# Antibody Fv designs against a Cupin type-2 domain-containing protein

The target was a Cupin type-2 domain-containing protein.

Target sequence: MSTSATISIVSPAQFDQGTAQTPGCERRAAIAPELNIASAIWGGLFEVGPGSQTGVHHHGEQETIAYVLSGICEIRWGERGETVAKARTGDFIHVPAFLLHMEINPSKQEPFRWVVVRSTATPVVINLPDDAWPTLAVRS

Starting Fv, with heavy chain (HC) and light chain (LC) each numbered sequentially: VH: EVQLQQSGAEVVRSGASVKLSCTASGFPLKYFLFHWVKQRPEKGLEWIGWIYFGTPIRYVPKFQGKATMTADTSSNTAYLQLSSLTSEDTAVYYCNAMIVLDDKEITYWGQGTLVTVSA VL: DIVMTQSQKFMSTSVGDRVSITCKASQNIGNSLAWYQQKPGQSPKLMIYSARKRQTGVPDRFTGSGSGTDFTLTISNMQSEDLADYFCQQSGQSPYTFGAGTKLELK

This is the structural model for those sequences.
Amino acid sequence: MSTSATISIVSPAQFDQGTAQTPGCERRAAIAPELNIASAIWGGLFEVGPGSQTGVHHHGEQETIAYVLSGICEIRWGERGETVAKARTGDFIHVPAFLLHMEINPSKQEPFRWVVVRSTATPVVINLPDDAWPTLAVRS
Amino acid sequence: EVQLQQSGAEVVRSGASVKLSCTASGFPLKYFLFHWVKQRPEKGLEWIGWIYFGTPIRYVPKFQGKATMTADTSSNTAYLQLSSLTSEDTAVYYCNAMIVLDDKEITYWGQGTLVTVSA
Amino acid sequence: DIVMTQSQKFMSTSVGDRVSITCKASQNIGNSLAWYQQKPGQSPKLMIYSARKRQTGVPDRFTGSGSGTDFTLTISNMQSEDLADYFCQQSGQSPYTFGAGTKLELK
Repeated sequence: MSTSATISIVSPAQFDQGTAQTPGCERRAAIAPELNIASAIWGGLFEVGPGSQTGVHHHGEQETIAYVLSGICEIRWGERGETVAKARTGDFIHVPAFLLHMEINPSKQEPFRWVVVRSTATPVVINLPDDAWPTLAVRS
Repeated sequence: EVQLQQSGAEVVRSGASVKLSCTASGFPLKYFLFHWVKQRPEKGLEWIGWIYFGTPIRYVPKFQGKATMTADTSSNTAYLQLSSLTSEDTAVYYCNAMIVLDDKEITYWGQGTLVTVSA
Repeated sequence: DIVMTQSQKFMSTSVGDRVSITCKASQNIGNSLAWYQQKPGQSPKLMIYSARKRQTGVPDRFTGSGSGTDFTLTISNMQSEDLADYFCQQSGQSPYTFGAGTKLELK
């Protein structure tokens, strides 16, 4: 047996230039197959611009751990979006598999940025219609 | 092989009820956004409502009270019940399953079920 | 509800023609628009999603364009198998809605 494991160090200049993204949001991969790193997990950076938000979504079988680099994010979950919490710089966040949630940047001036790690190699975002939570329906 | 298989054509009397089924094979129904669609000649396609497992079921307003949608994840089957049938309910009914990802859409359609309401 | 208007109910065409089918949304839906093809006795077939992305297996002669409220499906070099009804469908706001359809017919 001559195969040996190695450590990959990925500098910001090497990050993927982005994948499909929602207006006002950016996702850049750092530990992913498109950077020729074979891994069971995915790692990258997310940014949610001022006044921007995601839709109601989940990540299928993927669990997500995030660490907030800067800013404040409002996170909603629950069957009707009724549970609310805020995450800020220095916080860790765990999102279980299949849990419907939404992220909102409440700042009109500052972006929200976090490191994101996902439990499988390729990111999965499964989006629901804007009226999935009727009392919080997103208006376009 | 991935498919949605719908139950067979129905001829039913006015005022009665009918229950249609749609069985998914090759994929787990519970992870898809699932719709029922009504099509009448010259009236086009109309969404009836949608189901996503673990959220409140949503109906288009005109179908509230007319339609009842349910799903059984253990049999991978969705159902549409239509009540108090009138001639306006004569149509082909399709089931549709979709996943909306950031960079692509996965969509499956059933073959359609003709419902004919007789006097 | 968002109304999807396809102003042409019928279009006469010939094999080899370039055909453009239009669809107008009653409010801005961004790129949340799909085009469906339906032949008699068949279920709808997704051709274009997100306004201009072709579904797998759809020939290159089908092109979607537009954003916001005005959308177009273009068929270059029309073929006889392209004779069908074409519907637009918006997914920008629930309830999702369909256009009334445009039927392509031979001259």

All structures and outcomes described here were computed by a model, and none was measured experimentally.

## Design 1: HC R58K and LC S94P

Changing R to K at HC position 58 (CDR-H2) and S to P at LC position 94 (CDR-L3) was predicted to be strongly deleterious. In the starting design, HC R58 hydrogen-bonded to the backbone of target D131 and lay against target P134, while LC S94 hydrogen-bonded to target D130 and D131. The edited Fv could not be placed reliably on the target. Lysine offers fewer hydrogen-bond donors than arginine, and proline has none, so either edit could have weakened the hold on this acidic loop. The starting design remained the incumbent.

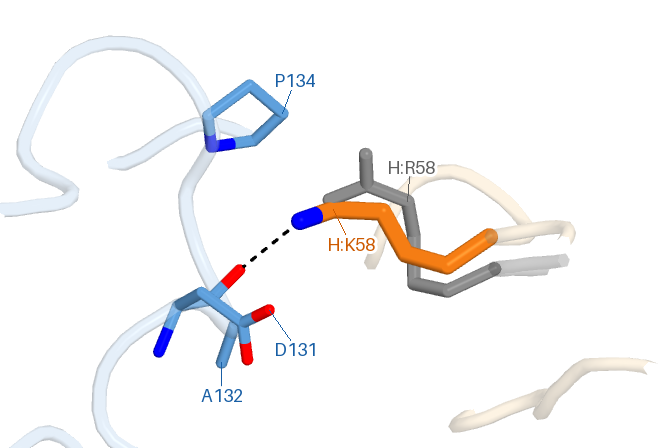
HC R58K is shown near target D131, A132 and P134, with the old side chain gray, the new one orange and target residues blue. Here and below, any dashes link polar atoms that lie close in one sampled model; the text counts only contacts that most of the models share.

## Design 2: LC Q93H and LC S94N

Two CDR-L3 edits, Q to H at LC position 93 and S to N at LC position 94, were together predicted to be strongly deleterious relative to the incumbent. LC Q93 had only grazed target D130, whereas LC S94 had bonded to both aspartates. Again no dependable binding mode emerged, leaving no new contacts to explain the result, and both edits were discarded.

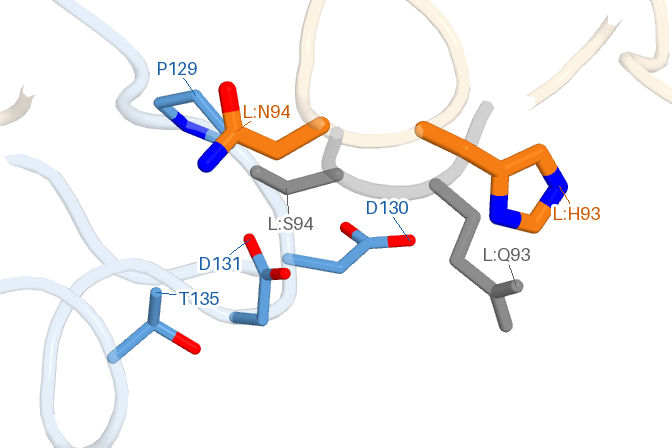
LC Q93H and S94N are shown with target P129, D130, D131 and T135.

## Design 3: HC T55I and HC D102E

The combination of T to I at HC position 55 (CDR-H2) and D to E at HC position 102 (CDR-H3) was predicted to be strongly beneficial. HC T55 had lightly touched target E79, L100 and L128, and the more hydrophobic isoleucine also reached target A132 and W133. HC E102 retained the aspartate's salt bridge to target R27 and its packing on target V125. It added a backbone-to-backbone hydrogen bond with V125, and its bond to target N127 now used its own backbone.

The longer acid may have let the loop settle against the target while still reaching R27, although neither edit was tested alone. Elsewhere, LC Y96 gained a hydrogen bond to target D131, and LC S94 lost its bond to target D130. This design became the incumbent, carrying both edits forward.

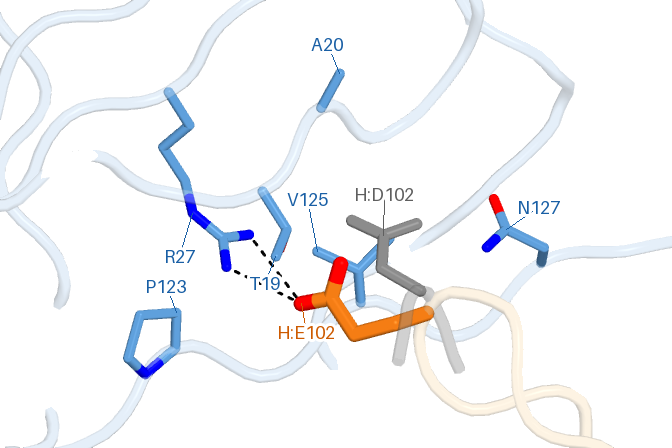
HC D102E is shown with target T19, A20, R27, P123, V125 and N127.

## Design 4: HC V100N

Changing V to N at HC position 100 (CDR-H3) was predicted to be beneficial. The valine had rested against target N127 and paired with it backbone to backbone. Asparagine preserved both contacts and added another hydrogen bond, suggesting that an amide suited this polar neighbour better than a hydrocarbon did. HC E102 meanwhile exchanged its bond to N127 for a further one to the backbone of target V125. The edit joined the previous two in a new incumbent.

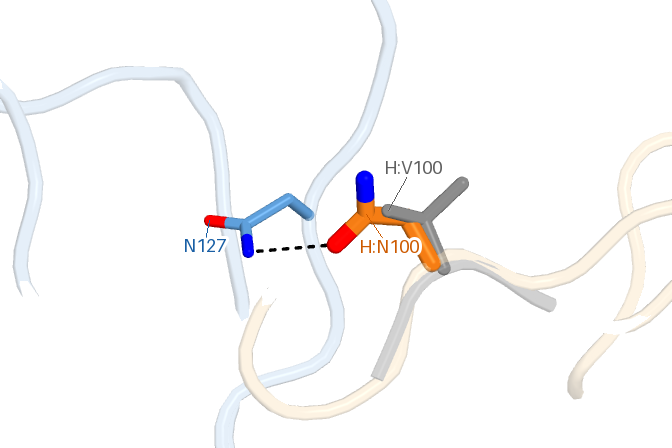
HC V100N is shown beside target N127.

## Design 5: LC N28Q

The edit of N to Q at LC position 28 (CDR-L1) was predicted to be neutral. Neither amide made a persistent contact with the target, so the extra methylene presumably had nothing to engage. The incumbent was retained.

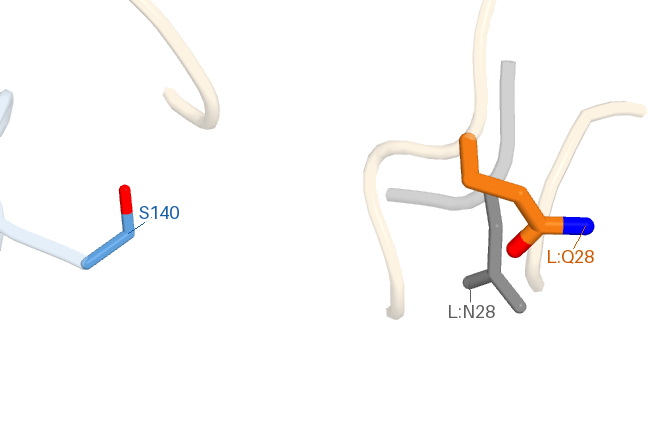
LC N28Q is shown with target S140.

## Design 6: HC I99Q

Changing I to Q at HC position 99 (CDR-H3) was predicted to be deleterious. Both side chains packed against target I126, but a polar amide was probably a poorer partner for that aliphatic surface. The adjacent HC N100 lost its packing and extra hydrogen bond with target N127, and HC K30 left target F98. Added contacts with target P129, D130 and D131 evidently did not compensate, and the edit was dropped.

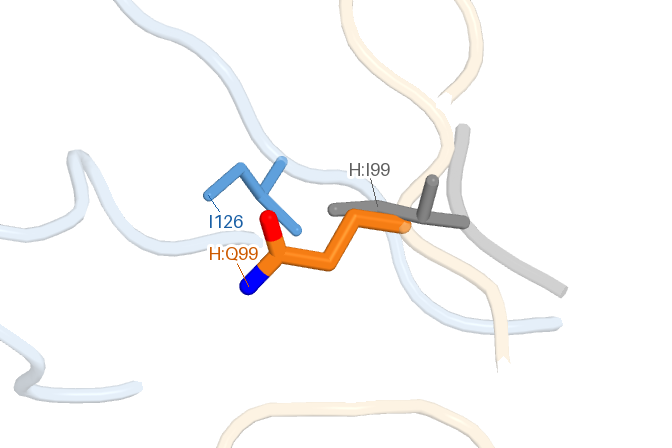
HC I99Q is shown against target I126.

## Design 7: HC I99T and LC N28M

A design with I to T at HC position 99 and N to M at LC position 28 was predicted to be deleterious. The smaller, more polar threonine only brushed target I126, where isoleucine had packed. LC M28, like the asparagine, had no lasting target contact. Reduced hydrophobic packing was therefore the likelier cause, although the edits were not separated. The incumbent stood.

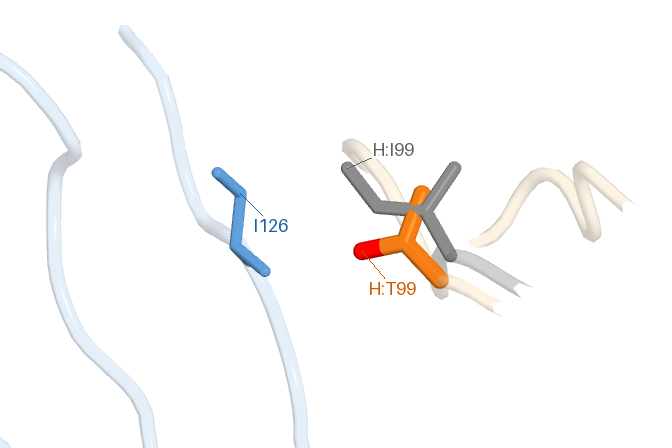
HC I99T is shown next to target I126.

## Design 8: HC K30R and HC P56I

Pairing K to R at HC position 30 (CDR-H1) with P to I at HC position 56 (CDR-H2) was predicted to be deleterious. HC R30 lay against target F98 just as the lysine had. HC P56 had skimmed target E79 and R80, whereas isoleucine left R80 and made only light contacts with target E79, L100, L128 and A132. HC Y31 and W50 gained hydrogen bonds, but HC E102 lost one to the backbone of target V125. Removing the rigid proline may have altered the loop's shape. Neither edit was kept.

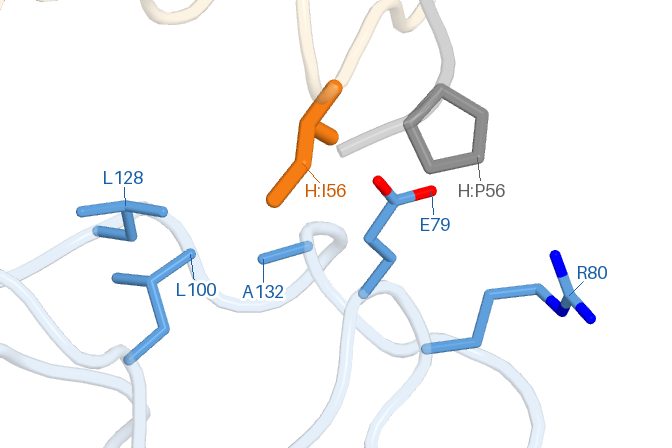
HC P56I is shown with target E79, R80, L100, L128 and A132.

## Design 9: HC K30R and LC S94I

Combining K to R at HC position 30 with S to I at LC position 94 was predicted to be neutral. HC R30 again reproduced the packing on target F98. LC I94 kept the serine's backbone hydrogen bond to target D131 and also packed against that residue. The serine hydroxyl thus appeared dispensable in this incumbent, which was left unchanged.

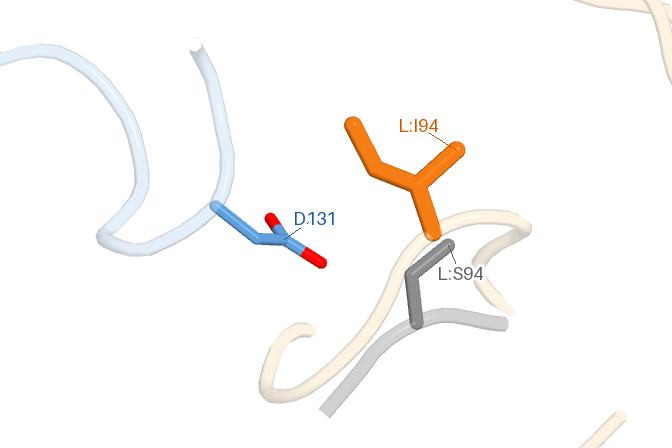
LC S94I is shown beside target D131.

## Design 10: HC Y31M

On its own, Y to M at HC position 31 (CDR-H1) was predicted to be neutral. The tyrosine had hydrogen-bonded to target E61 and packed on target F98 and I126, and methionine kept only the F98 contact. Hydrophobic cover of F98 may have been sufficient, or a new hydrogen bond from HC E102 to target Q21 may have offset the losses. The incumbent kept its tyrosine.

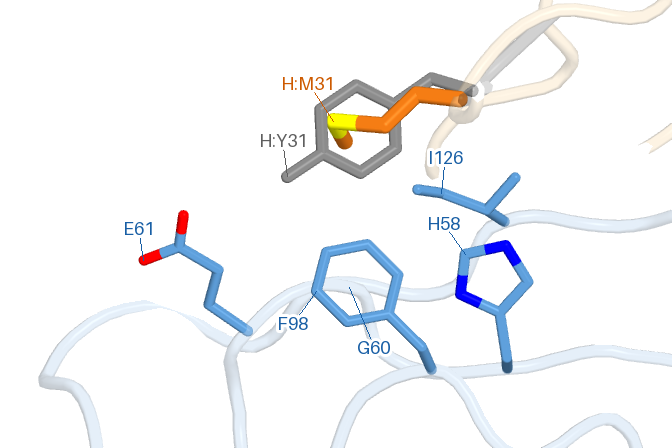
HC Y31M is shown with target H58, G60, E61, F98 and I126.

## Design 11: HC P56I

The single edit of P to I at HC position 56 was predicted to be deleterious. Isoleucine again traded the light contact with target R80 for glancing ones with target L100, L128 and A132, this time also reaching W133. HC E102 once more lost a hydrogen bond to the backbone of target V125. This edit was therefore sufficient to account for the outcome of design 8, and it was not adopted.

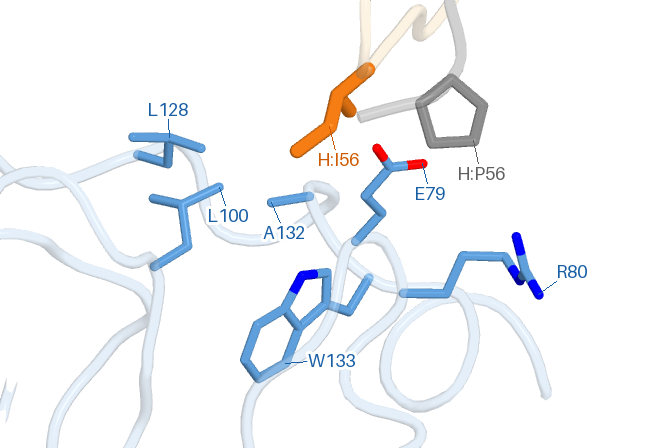
HC P56I is shown with target E79, R80, L100, L128, A132 and W133.

## Design 12: HC Y31M and HC N100D

Together, Y to M at HC position 31 and N to D at HC position 100 were predicted to be strongly deleterious. HC M31 again contacted only target F98. HC D100 still lay against target N127 but lost both of the asparagine's hydrogen bonds, and HC E102 lost one to target V125. Because the methionine alone had been neutral, the aspartate was the probable cause. Its side chain cannot donate a hydrogen bond, and its charge near HC E102 may have disturbed the loop. The incumbent was retained.

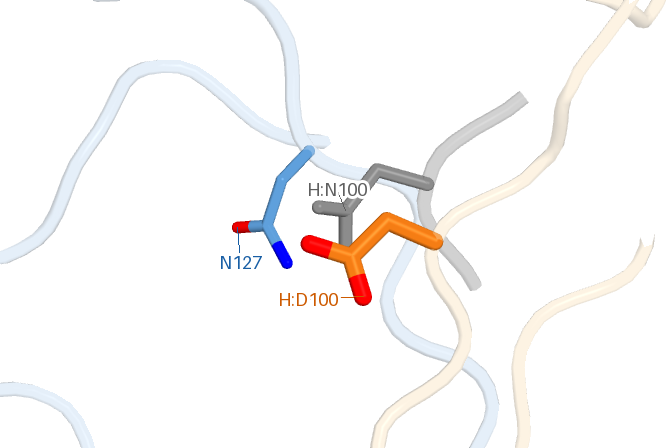
HC N100D is shown beside target N127.

## Design 13: HC P56Y

Changing P to Y at HC position 56 was predicted to be strongly deleterious. Tyrosine packed against target E79 and L100, giving more local contact than the proline had. However, HC N100 lost a hydrogen bond to target N127, and HC E102 lost one to the backbone of target V125. As with isoleucine, a larger residue here may have shifted the Fv at the expense of CDR-H3. The proline stayed.

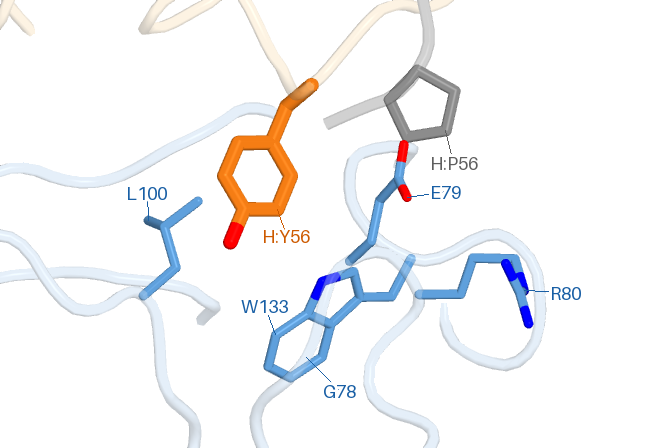
HC P56Y is shown with target G78, E79, R80, L100 and W133.

## Design 14: HC G54Y and HC N100S

The pair of G to Y at HC position 54 (CDR-H2) and N to S at HC position 100 was predicted to be strongly deleterious. HC G54 had only grazed target E79, whereas tyrosine packed on target F98 and L100, and HC Y52 lost its own contact with L100. HC S100 kept the packing and backbone pairing with target N127 but lacked the additional hydrogen bond. HC E102 lost both hydrogen bonds to target V125. Crowding by the ring, the shorter serine, or both could have been responsible, and neither edit was kept.

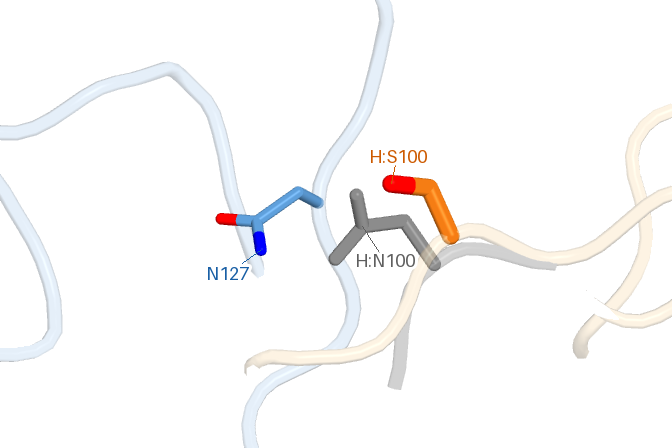
HC N100S is shown beside target N127.

## Final design and target preferences

The best design overall was design 4, which carried HC I55, N100 and E102. It was predicted to be a large improvement on the starting Fv, with moderate confidence in the modelled interface.

Final sequences: VH: EVQLQQSGAEVVRSGASVKLSCTASGFPLKYFLFHWVKQRPEKGLEWIGWIYFGIPIRYVPKFQGKATMTADTSSNTAYLQLSSLTSEDTAVYYCNAMINLEDKEITYWGQGTLVTVSA VL: DIVMTQSQKFMSTSVGDRVSITCKASQNIGNSLAWYQQKPGQSPKLMIYSARKRQTGVPDRFTGSGSGTDFTLTISNMQSEDLADYFCQQSGQSPYTFGAGTKLELK

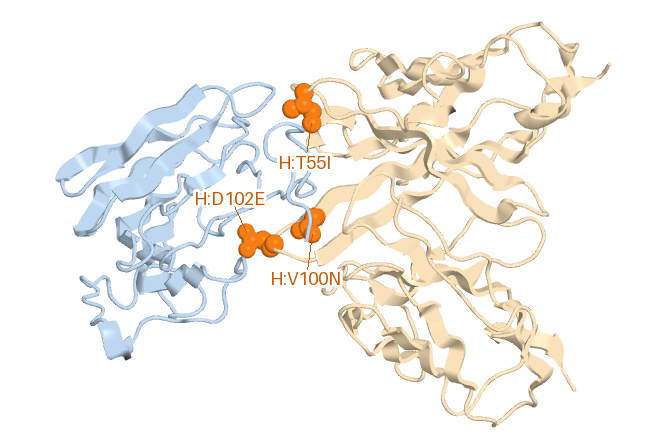
The whole final complex is shown with the target pale blue, the binder pale orange and side chains that differ from the start as orange spheres.

The predictions favored a CDR-H3 closely paired with target V125 to N127. This meant a hydrophobic isoleucine at HC 99 against target I126, a neutral amide at HC 100 for target N127, and an acid at HC 102 for target R27. Glutamate at HC 102 and isoleucine at HC 55, beside target E79, were favored as a pair.

In the rest of the modelled interface, HC K30 and Y31 covered target F98, and HC Y52 engaged target H58, L100 and L128. HC L33 and W50 lay against target P129 and A132, respectively, while HC R58, LC S94 and LC Y96 made polar contacts with target D131. Methionine was tolerated at HC 31, as were arginine at HC 30 and isoleucine at LC 94 in combination.

The predictions disfavored polar residues at HC 99, aspartate at HC 100 and larger replacements for HC P56. Tyrosine at HC 54 with serine at HC 100, and proline or asparagine at LC 94, also fared poorly, though only as parts of paired edits. Extra contact from CDR-H2 was not favored when it came with lost hydrogen bonds in CDR-H3.